How do you grip a protein surface that offers no charged groups to pair with? This site on a putative sterol carrier protein from Mesorhizobium is mostly helical, with several methionines, a phenylalanine and some small or polar neighbors. Methionine is greasy and flexible, so the shape a binder must complement is hard to anticipate.

The target sequence: MSVQEIADKIRSRVASAGFDRSVKFDTGADGVIVIDGATISTDDAPADCTIKLSLDDLDSLISGELNPTMAFMTGKIKVEGDMSVAMALSQLIG

The starting design, a 92-residue minibinder: SDDDDDEDEEIAIRAALLIKLFVENGDKDAAAEVFANFKKRMEAKKSGVSFKYYEKGGRIYFIVRRRDGKKFRAEYDRARKEFSPWKEVKLQ

Here is the predicted structure of the unmutated complex.
Amino acid sequence: MSVQEIADKIRSRVASAGFDRSVKFDTGADGVIVIDGATISTDDAPADCTIKLSLDDLDSLISGELNPTMAFMTGKIKVEGDMSVAMALSQLIG
Amino acid sequence: SDDDDDEDEEIAIRAALLIKLFVENGDKDAAAEVFANFKKRMEAKKSGVSFKYYEKGGRIYFIVRRRDGKKFRAEYDRARKEFSPWKEVKLQ
Repeated sequence: MSVQEIADKIRSRVASAGFDRSVKFDTGADGVIVIDGATISTDDAPADCTIKLSLDDLDSLISGELNPTMAFMTGKIKVEGDMSVAMALSQLIG
Repeated sequence: SDDDDDEDEEIAIRAALLIKLFVENGDKDAAAEVFANFKKRMEAKKSGVSFKYYEKGGRIYFIVRRRDGKKFRAEYDRARKEFSPWKEVKLQ
């Protein structure tokens, strides 16, 4: 349920994929997950793309229960910065 | 009611952005799925907002019609990978 638990769930996928941009999941008061290249951290840092959503929606996205395109279309997630980075990441997680 | 229409217009604009990104990546099936999902949602809520897109001459054209009848058009040039800003167009 925590951002640390979610980061741990996806760490190996991020590390093996060789992602060459940076993305931040920003759940507000519940914390952040910053993916920069092959590394993942819960320490806040700037990123090429910021995805704002609730912690529950982040967990649902990572588990495959929430469709990322529907989440974006309906406003459950908000994307700031380079949207192509968010799209590349969604293919990685899916 | 008025708040719902603003949401529907924003959803249409977001759908156009997704369609453009999927077409850029050559994923026609994903683009069609976005359009189908948008259409189902608008029909289910009986929204006054509509969205259409079509390809012509290597460009993708997007048209959003707002509840008040005003239409906004954007176009994407697939060969040059250039996207125009949204501009109001005459009702046709």

Every structure here, and every gain, loss or tie, is a computational estimate rather than a measurement. Each variant swaps one or more binder residues in the best design so far, called the parent, and is compared with it. The starting design has no reliably modelled position on the target.

## Variant 1: Ala12Gly

Ala12Gly is predicted to be unfavorable for binding. Neither version settles on the target, so contacts offer no explanation. Glycine tends to loosen helices, which may matter here in the binder's first helix.

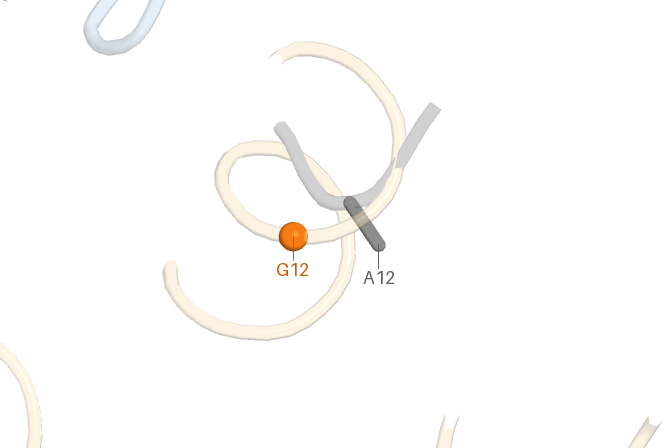
Ala12Gly, with the old side chain in gray and the new in orange; target residues, blue in the close-ups, are too distant to be drawn here. Only one of the repeated predictions is pictured each time, with dashes for its possible hydrogen bonds; some don't hold up in repeat predictions, and the text doesn't count them.

## Variant 2: Arg14Leu + Leu18Tyr + Val34Ile

For Arg14Leu + Leu18Tyr + Val34Ile, the computed verdict is destabilizing for binding. The swaps span the binder's first two helices, but its placement remains uncertain and no single swap can be blamed. The starting design stays the parent.

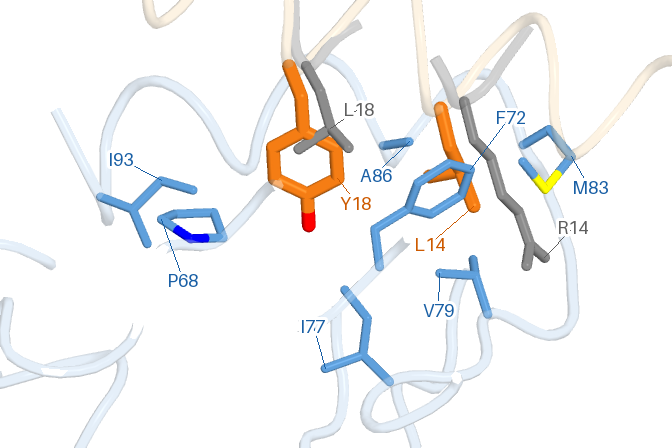
Leu18Tyr and Arg14Leu, with the old binder laid onto the new pose, near target residues including Pro68, Phe72 and Met83.

## Variant 3: Arg41Leu

With Arg41Leu, the binder is expected to bind far more readily. It now takes a well-defined position, with its new leucine, in the second helix, resting against the target's Met70 and Thr74. The likely reason is that leucine can cover this largely nonpolar spot without burying a charge, as arginine would have to. This variant becomes the parent.

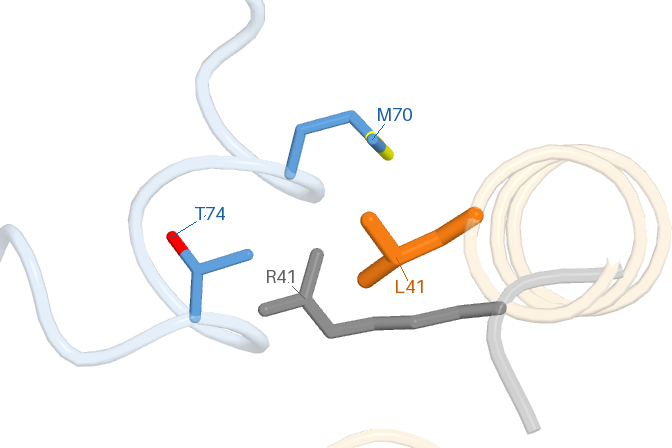
Arg41Leu beside the target's Met70 and Thr74.

## Variant 4: Leu18Met

Leu18Met is predicted to weaken binding. The binder's Leu18, in the first helix, nestles among the target's Thr69, Phe72, Met83 and Met87. Methionine keeps the first two and reaches Met73, but lets go of Met83 and Met87. Both side chains are hydrophobic, so leucine's branched shape probably makes the difference.

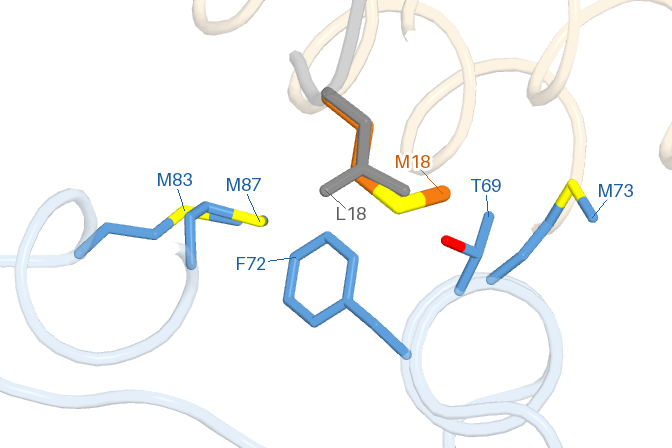
Leu18Met among the target's Thr69, Phe72, Met73, Met83 and Met87.

## Variant 5: Ile11Met + Ala15Met + Phe38Glu

The Ile11Met + Ala15Met + Phe38Glu form performs far worse than the parent in the model, and loses its defined placement. In the parent, binder Ile11 and Ala15 lie against the target's Met73, and binder Phe38 grazes it. Crowding that methionine or putting a charge beside it could each be responsible.

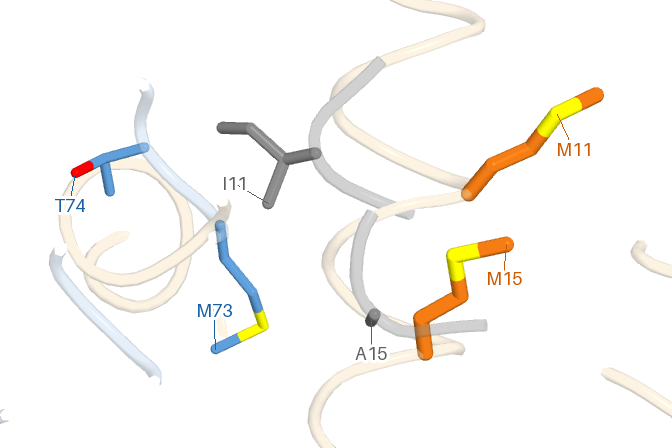
Ile11Met and Ala15Met, laid onto the parent's pose, by the target's Met73 and Thr74.

## Variant 6: Ile11Trp

Ile11Trp comes out as unfavorable for predicted binding. The binder's isoleucine leans on the target's Met73, whereas tryptophan meets Thr74 instead. The large, flat ring seems a poor fit for the space beside the methionine.

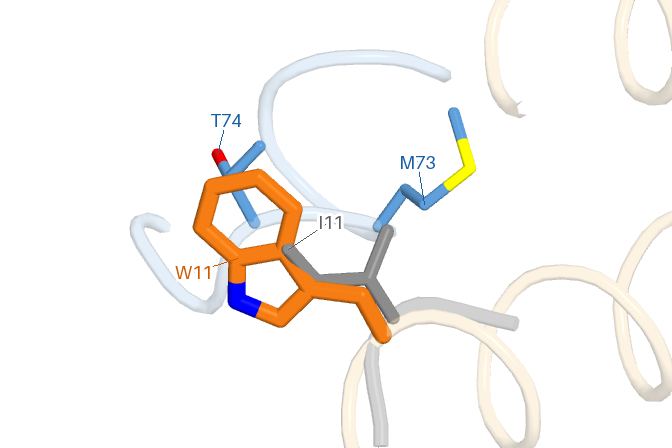
Ile11Trp next to the target's Met73 and Thr74.

## Variant 7: Arg14Ser + Phe22Met + Leu41Gln

Arg14Ser + Phe22Met + Leu41Gln is computed to be strongly destabilizing for binding, leaving no dependable docked structure. In the parent, binder Arg14 lies along the target's Phe72 and Met73 and hydrogen-bonds to the Met73 backbone. Binder Phe22 touches target Thr69 and Met87, while binder Leu41 covers Met70 and Thr74. Serine is much shorter than arginine and glutamine more polar than leucine, but their effects cannot be separated.

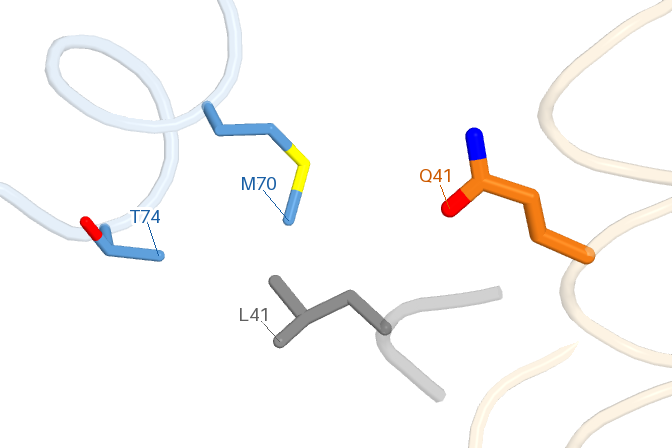
Leu41Gln, laid onto the parent's pose, by the target's Met70 and Thr74.

## Variant 8: Ala15Arg + Leu18Phe + Asp27Ser

Carrying Ala15Arg + Leu18Phe + Asp27Ser, the binder is expected to bind far less readily. Its position becomes uncertain. A long, charged side chain replaces the alanine facing target Met73, and a rigid ring replaces the closely surrounded leucine. Either seems a likelier cause than losing the binder's loop residue Asp27, which only brushes target Gln91.

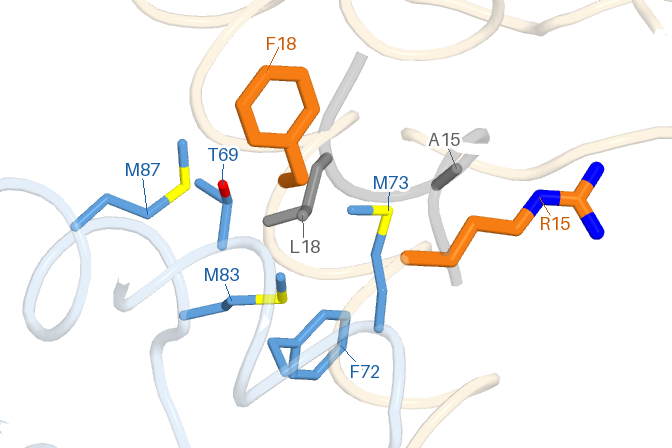
Leu18Phe and Ala15Arg, laid onto the parent's pose, with the target's Thr69, Phe72, Met73, Met83 and Met87.

## Variant 9: Arg14Phe

The prediction for Arg14Phe is much weaker binding. The binder adopts a different pose, with the phenylalanine against the target's Met70. Arginine's contacts with target Phe72 and Met73 are gone, along with its hydrogen bond. Its long, flexible stem and water-friendly tip may suit this position in a way a ring cannot.

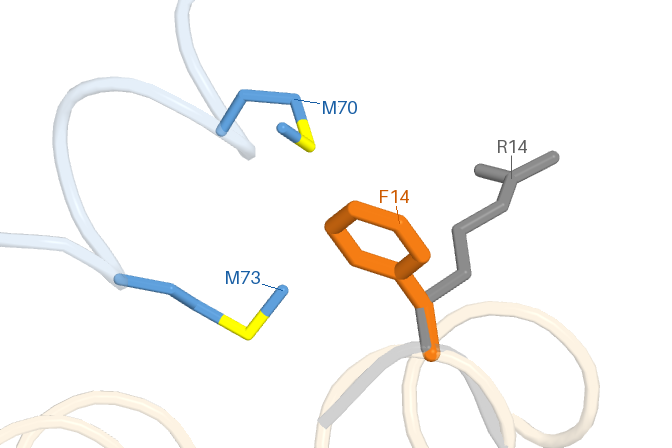
Arg14Phe, with the old binder laid onto the new pose, near the target's Met70 and Met73.

## Variant 10: Ile11Val

The Ile11Val form is modelled as on a par with the parent. Valine, one carbon shorter, still reaches the target's Met73, suggesting that a compact branched side chain is enough. Elsewhere, binder Leu21 gains target Ser84 and binder Phe22 loses Met87. The parent keeps its isoleucine.

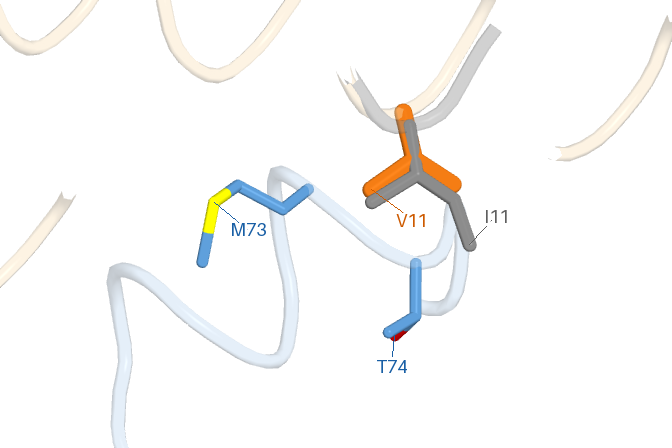
Ile11Val beside the target's Met73 and Thr74.

## Variant 11: Leu21Met

Leu21Met is computed to be favorable for binding. Leucine at this first-helix position touches the target's Met83 and Met87. Methionine keeps both and adds Ser84, perhaps because its longer, pliable chain follows the surface better. The gain comes even though binder Arg14 loses its hydrogen bond and binder Phe22 slips off target Met87. Met21 is carried forward.

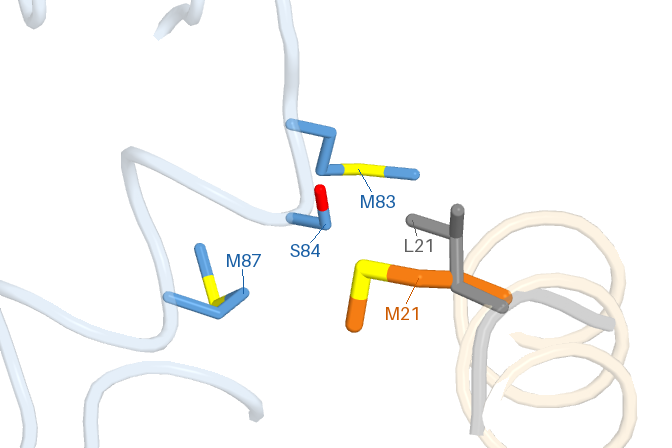
Leu21Met with the target's Met83, Ser84 and Met87.

## Variant 12: Asp27Asn

The verdict on Asp27Asn is neutral for predicted binding. In the current parent this binder loop position has no consistent contact with the target, and asparagine makes none either. The charge appears to matter little, and the swap is not kept.

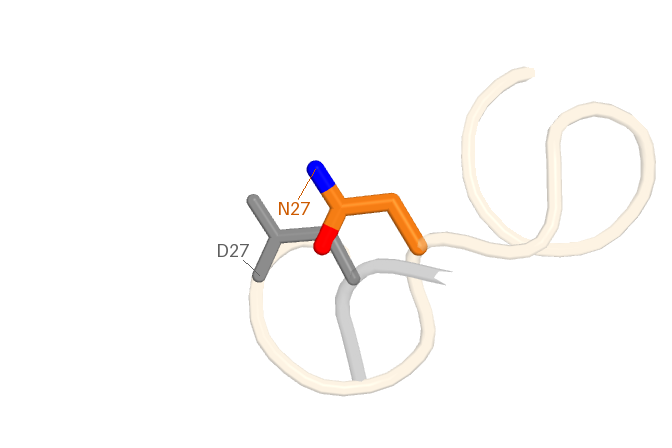
Asp27Asn, with no target residue near enough to be drawn.

## Variant 13: Phe22Tyr + Asp29Arg + Asn37Leu

With Phe22Tyr + Asp29Arg + Asn37Leu, the binder is expected to bind more readily. In its second helix, Asn37 touched only the target's Met70, while leucine spans Thr69 and Met70. Binder Tyr22 gives up phenylalanine's contact with Thr69 and just skims Met87 and Gln91. Binder position 29 stays clear of the target, and binder Val34 loses Met73.

The extra nonpolar coverage from Leu37 is a plausible explanation, but no variant isolates it. All three swaps enter the parent.

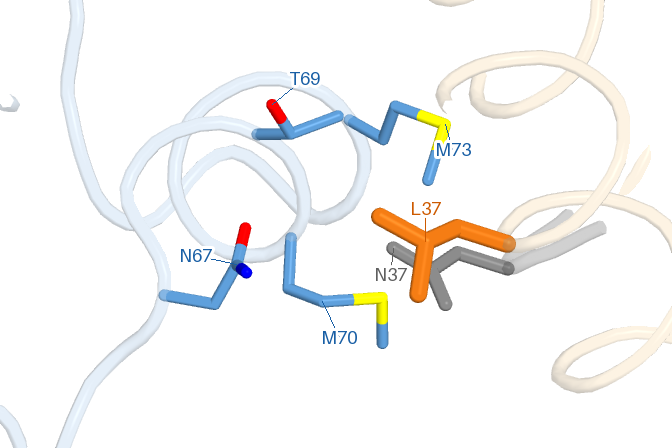
Asn37Leu near the target's Asn67, Thr69, Met70 and Met73.

## Variant 14: Ile11Glu + Met21Asp + Lys90Pro

Ile11Glu + Met21Asp + Lys90Pro is predicted to weaken binding sharply, and the binder no longer docks in a clear way. In this parent, its Ile11 meets the target's Met73, and its Met21 meets Met83 and Ser84. Both become acids, which would probably be costly to pull out of water against methionines. The proline falls in a binder loop with no lasting target contact, though its effect is not separated.

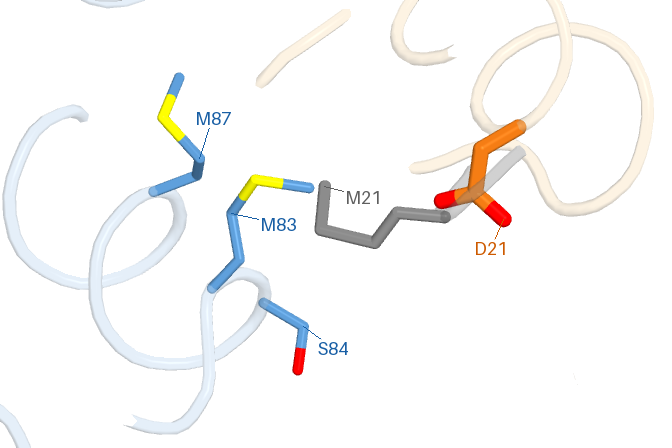
Met21Asp, laid onto the parent's pose, by the target's Met83, Ser84 and Met87.

## Variant 15: Asn25Tyr

The Asn25Tyr form performs worse than the parent in the model. Asparagine, in the binder's first helix, only grazes the target's Ser84, whereas tyrosine presses against it and forms a hydrogen bond. Binder Leu17 also gains target Phe72. These added contacts do not explain the decline.

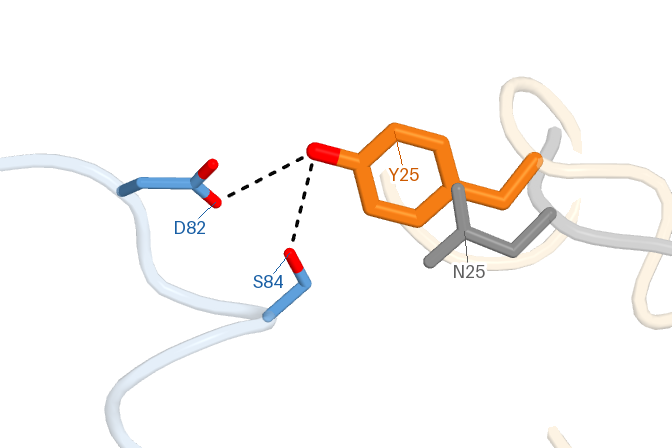
Asn25Tyr beside the target's Asp82 and Ser84.

## Variant 16: Met21Thr

Met21Thr is estimated to be unfavorable for binding. Threonine keeps methionine's contacts with target Met83 and Ser84 and adds Met87. Binder Arg14 regains its hydrogen bond, binder Leu17 reaches target Phe72, and binder Tyr22 settles against Met87. The contacts alone do not account for the result, though a short, polar side chain that is less at home in a helix may serve this spot poorly.

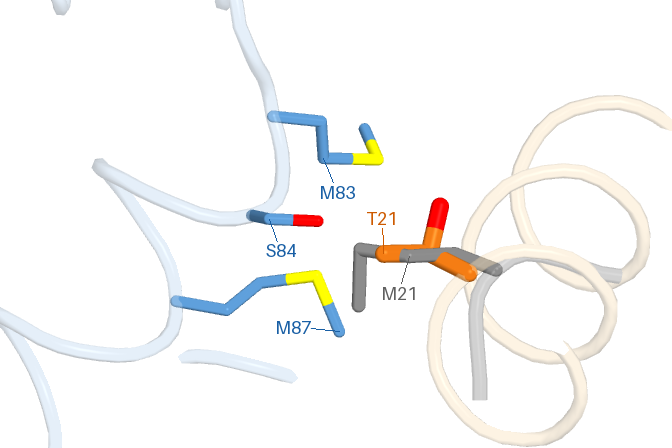
Met21Thr with the target's Met83, Ser84 and Met87.

## Variant 17: Leu18Val + Tyr22Ile + Phe38Ala

For Leu18Val + Tyr22Ile + Phe38Ala, the computed verdict is strongly destabilizing for binding. No trustworthy placement remains. Valine may be too short to fill Leu18's seat among the target's Thr69, Phe72, Met83 and Met87. Binder Tyr22 and Phe38 make only glancing target contacts, but losing their rings could also disturb the binder's own packing.

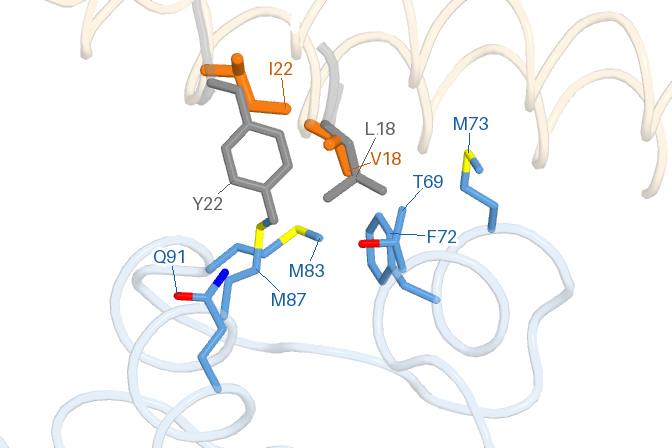
Leu18Val and Tyr22Ile with the target's Thr69, Phe72, Met73, Met83, Met87 and Gln91.

## Variant 18: Glu9Val + Leu41Tyr + Ile60Val

Given Glu9Val + Leu41Tyr + Ile60Val, the binder is expected to bind less readily. Its Leu41 now touches only the target's Met70, and tyrosine adds Thr74, so lost contact is not the explanation. The ring may fit less comfortably. Alternatively, the swaps in the binder's first helix and second strand, neither in steady contact with the target, may affect its fold.

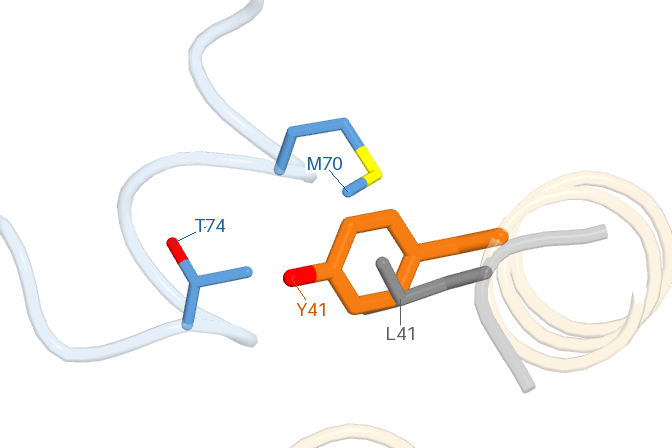
Leu41Tyr beside the target's Met70 and Thr74.

## Variant 19: Leu18Ala + Val34Ile + Leu37Ile

Leu18Ala + Val34Ile + Leu37Ile is predicted to weaken binding greatly, and the docked position dissolves into uncertainty. All three original binder residues touch the target's Thr69. Alanine would leave a gap where Leu18 also meets target Phe72, Met83 and Met87, which is the likeliest problem. The two isoleucines reshape the second helix's face and may contribute.

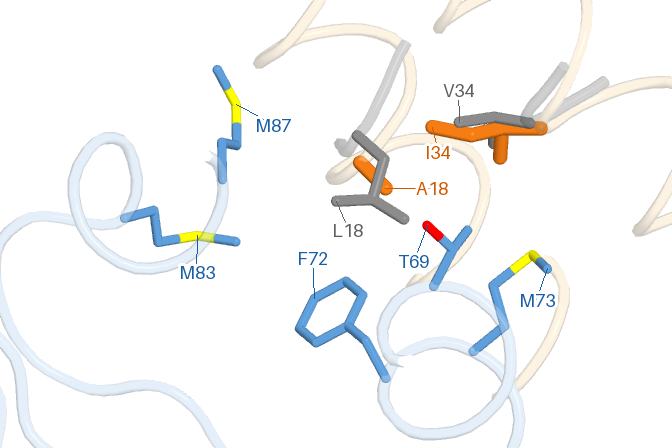
Leu18Ala and Val34Ile with the target's Thr69, Phe72, Met73, Met83 and Met87.

## What this target wants

The best design overall is variant 13, which carries Arg41Leu + Leu21Met + Phe22Tyr + Asp29Arg + Asn37Leu. It has a confidently modelled interface and is predicted to bind far better than the starting design.

Its sequence: SDDDDDEDEEIAIRAALLIKMYVENGDKRAAAEVFALFKKLMEAKKSGVSFKYYEKGGRIYFIVRRRDGKKFRAEYDRARKEFSPWKEVKLQ

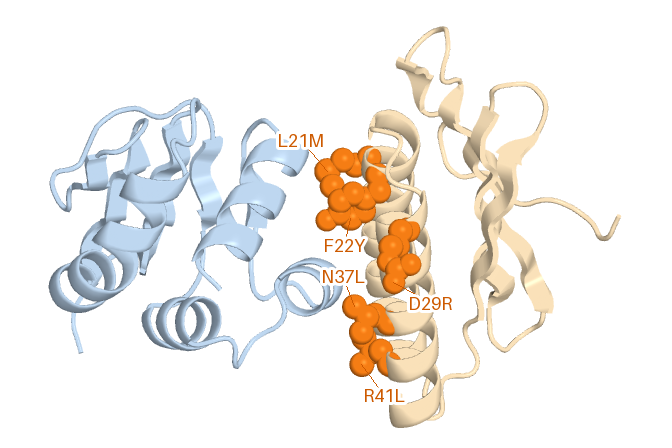
The whole final complex, with the target in pale blue, the binder in pale orange and side chains that differ from the start as orange spheres.

The predictions favor two binder helices presenting mostly nonpolar, aliphatic side chains. On the first, they favor leucine at 18, set among the target's Thr69, Phe72, Met83 and Met87, and methionine at 21, against Met83 and Ser84. The target's Met73 is met by isoleucine or valine at binder position 11, alanine at 15 and arginine at 14, which also lies along Phe72. Arginine's hydrogen bond appears dispensable.

On the binder's second helix, leucine at 41, over the target's Met70, brings the one large predicted gain. Val34 rests on target Thr69, and Leu37 bridges Thr69 and Met70, although the evidence for those two comes only from combined swaps.

The predictions disfavor aromatic rings at binder positions 11, 14 and 25, methionine at 18 and threonine at 21. Combined swaps also argue against shrinking Leu18 or adding charges that face the target's methionines. Extra contacts or hydrogen bonds do not reliably improve predicted binding here, so choose side chains whose size and shape fit the surface.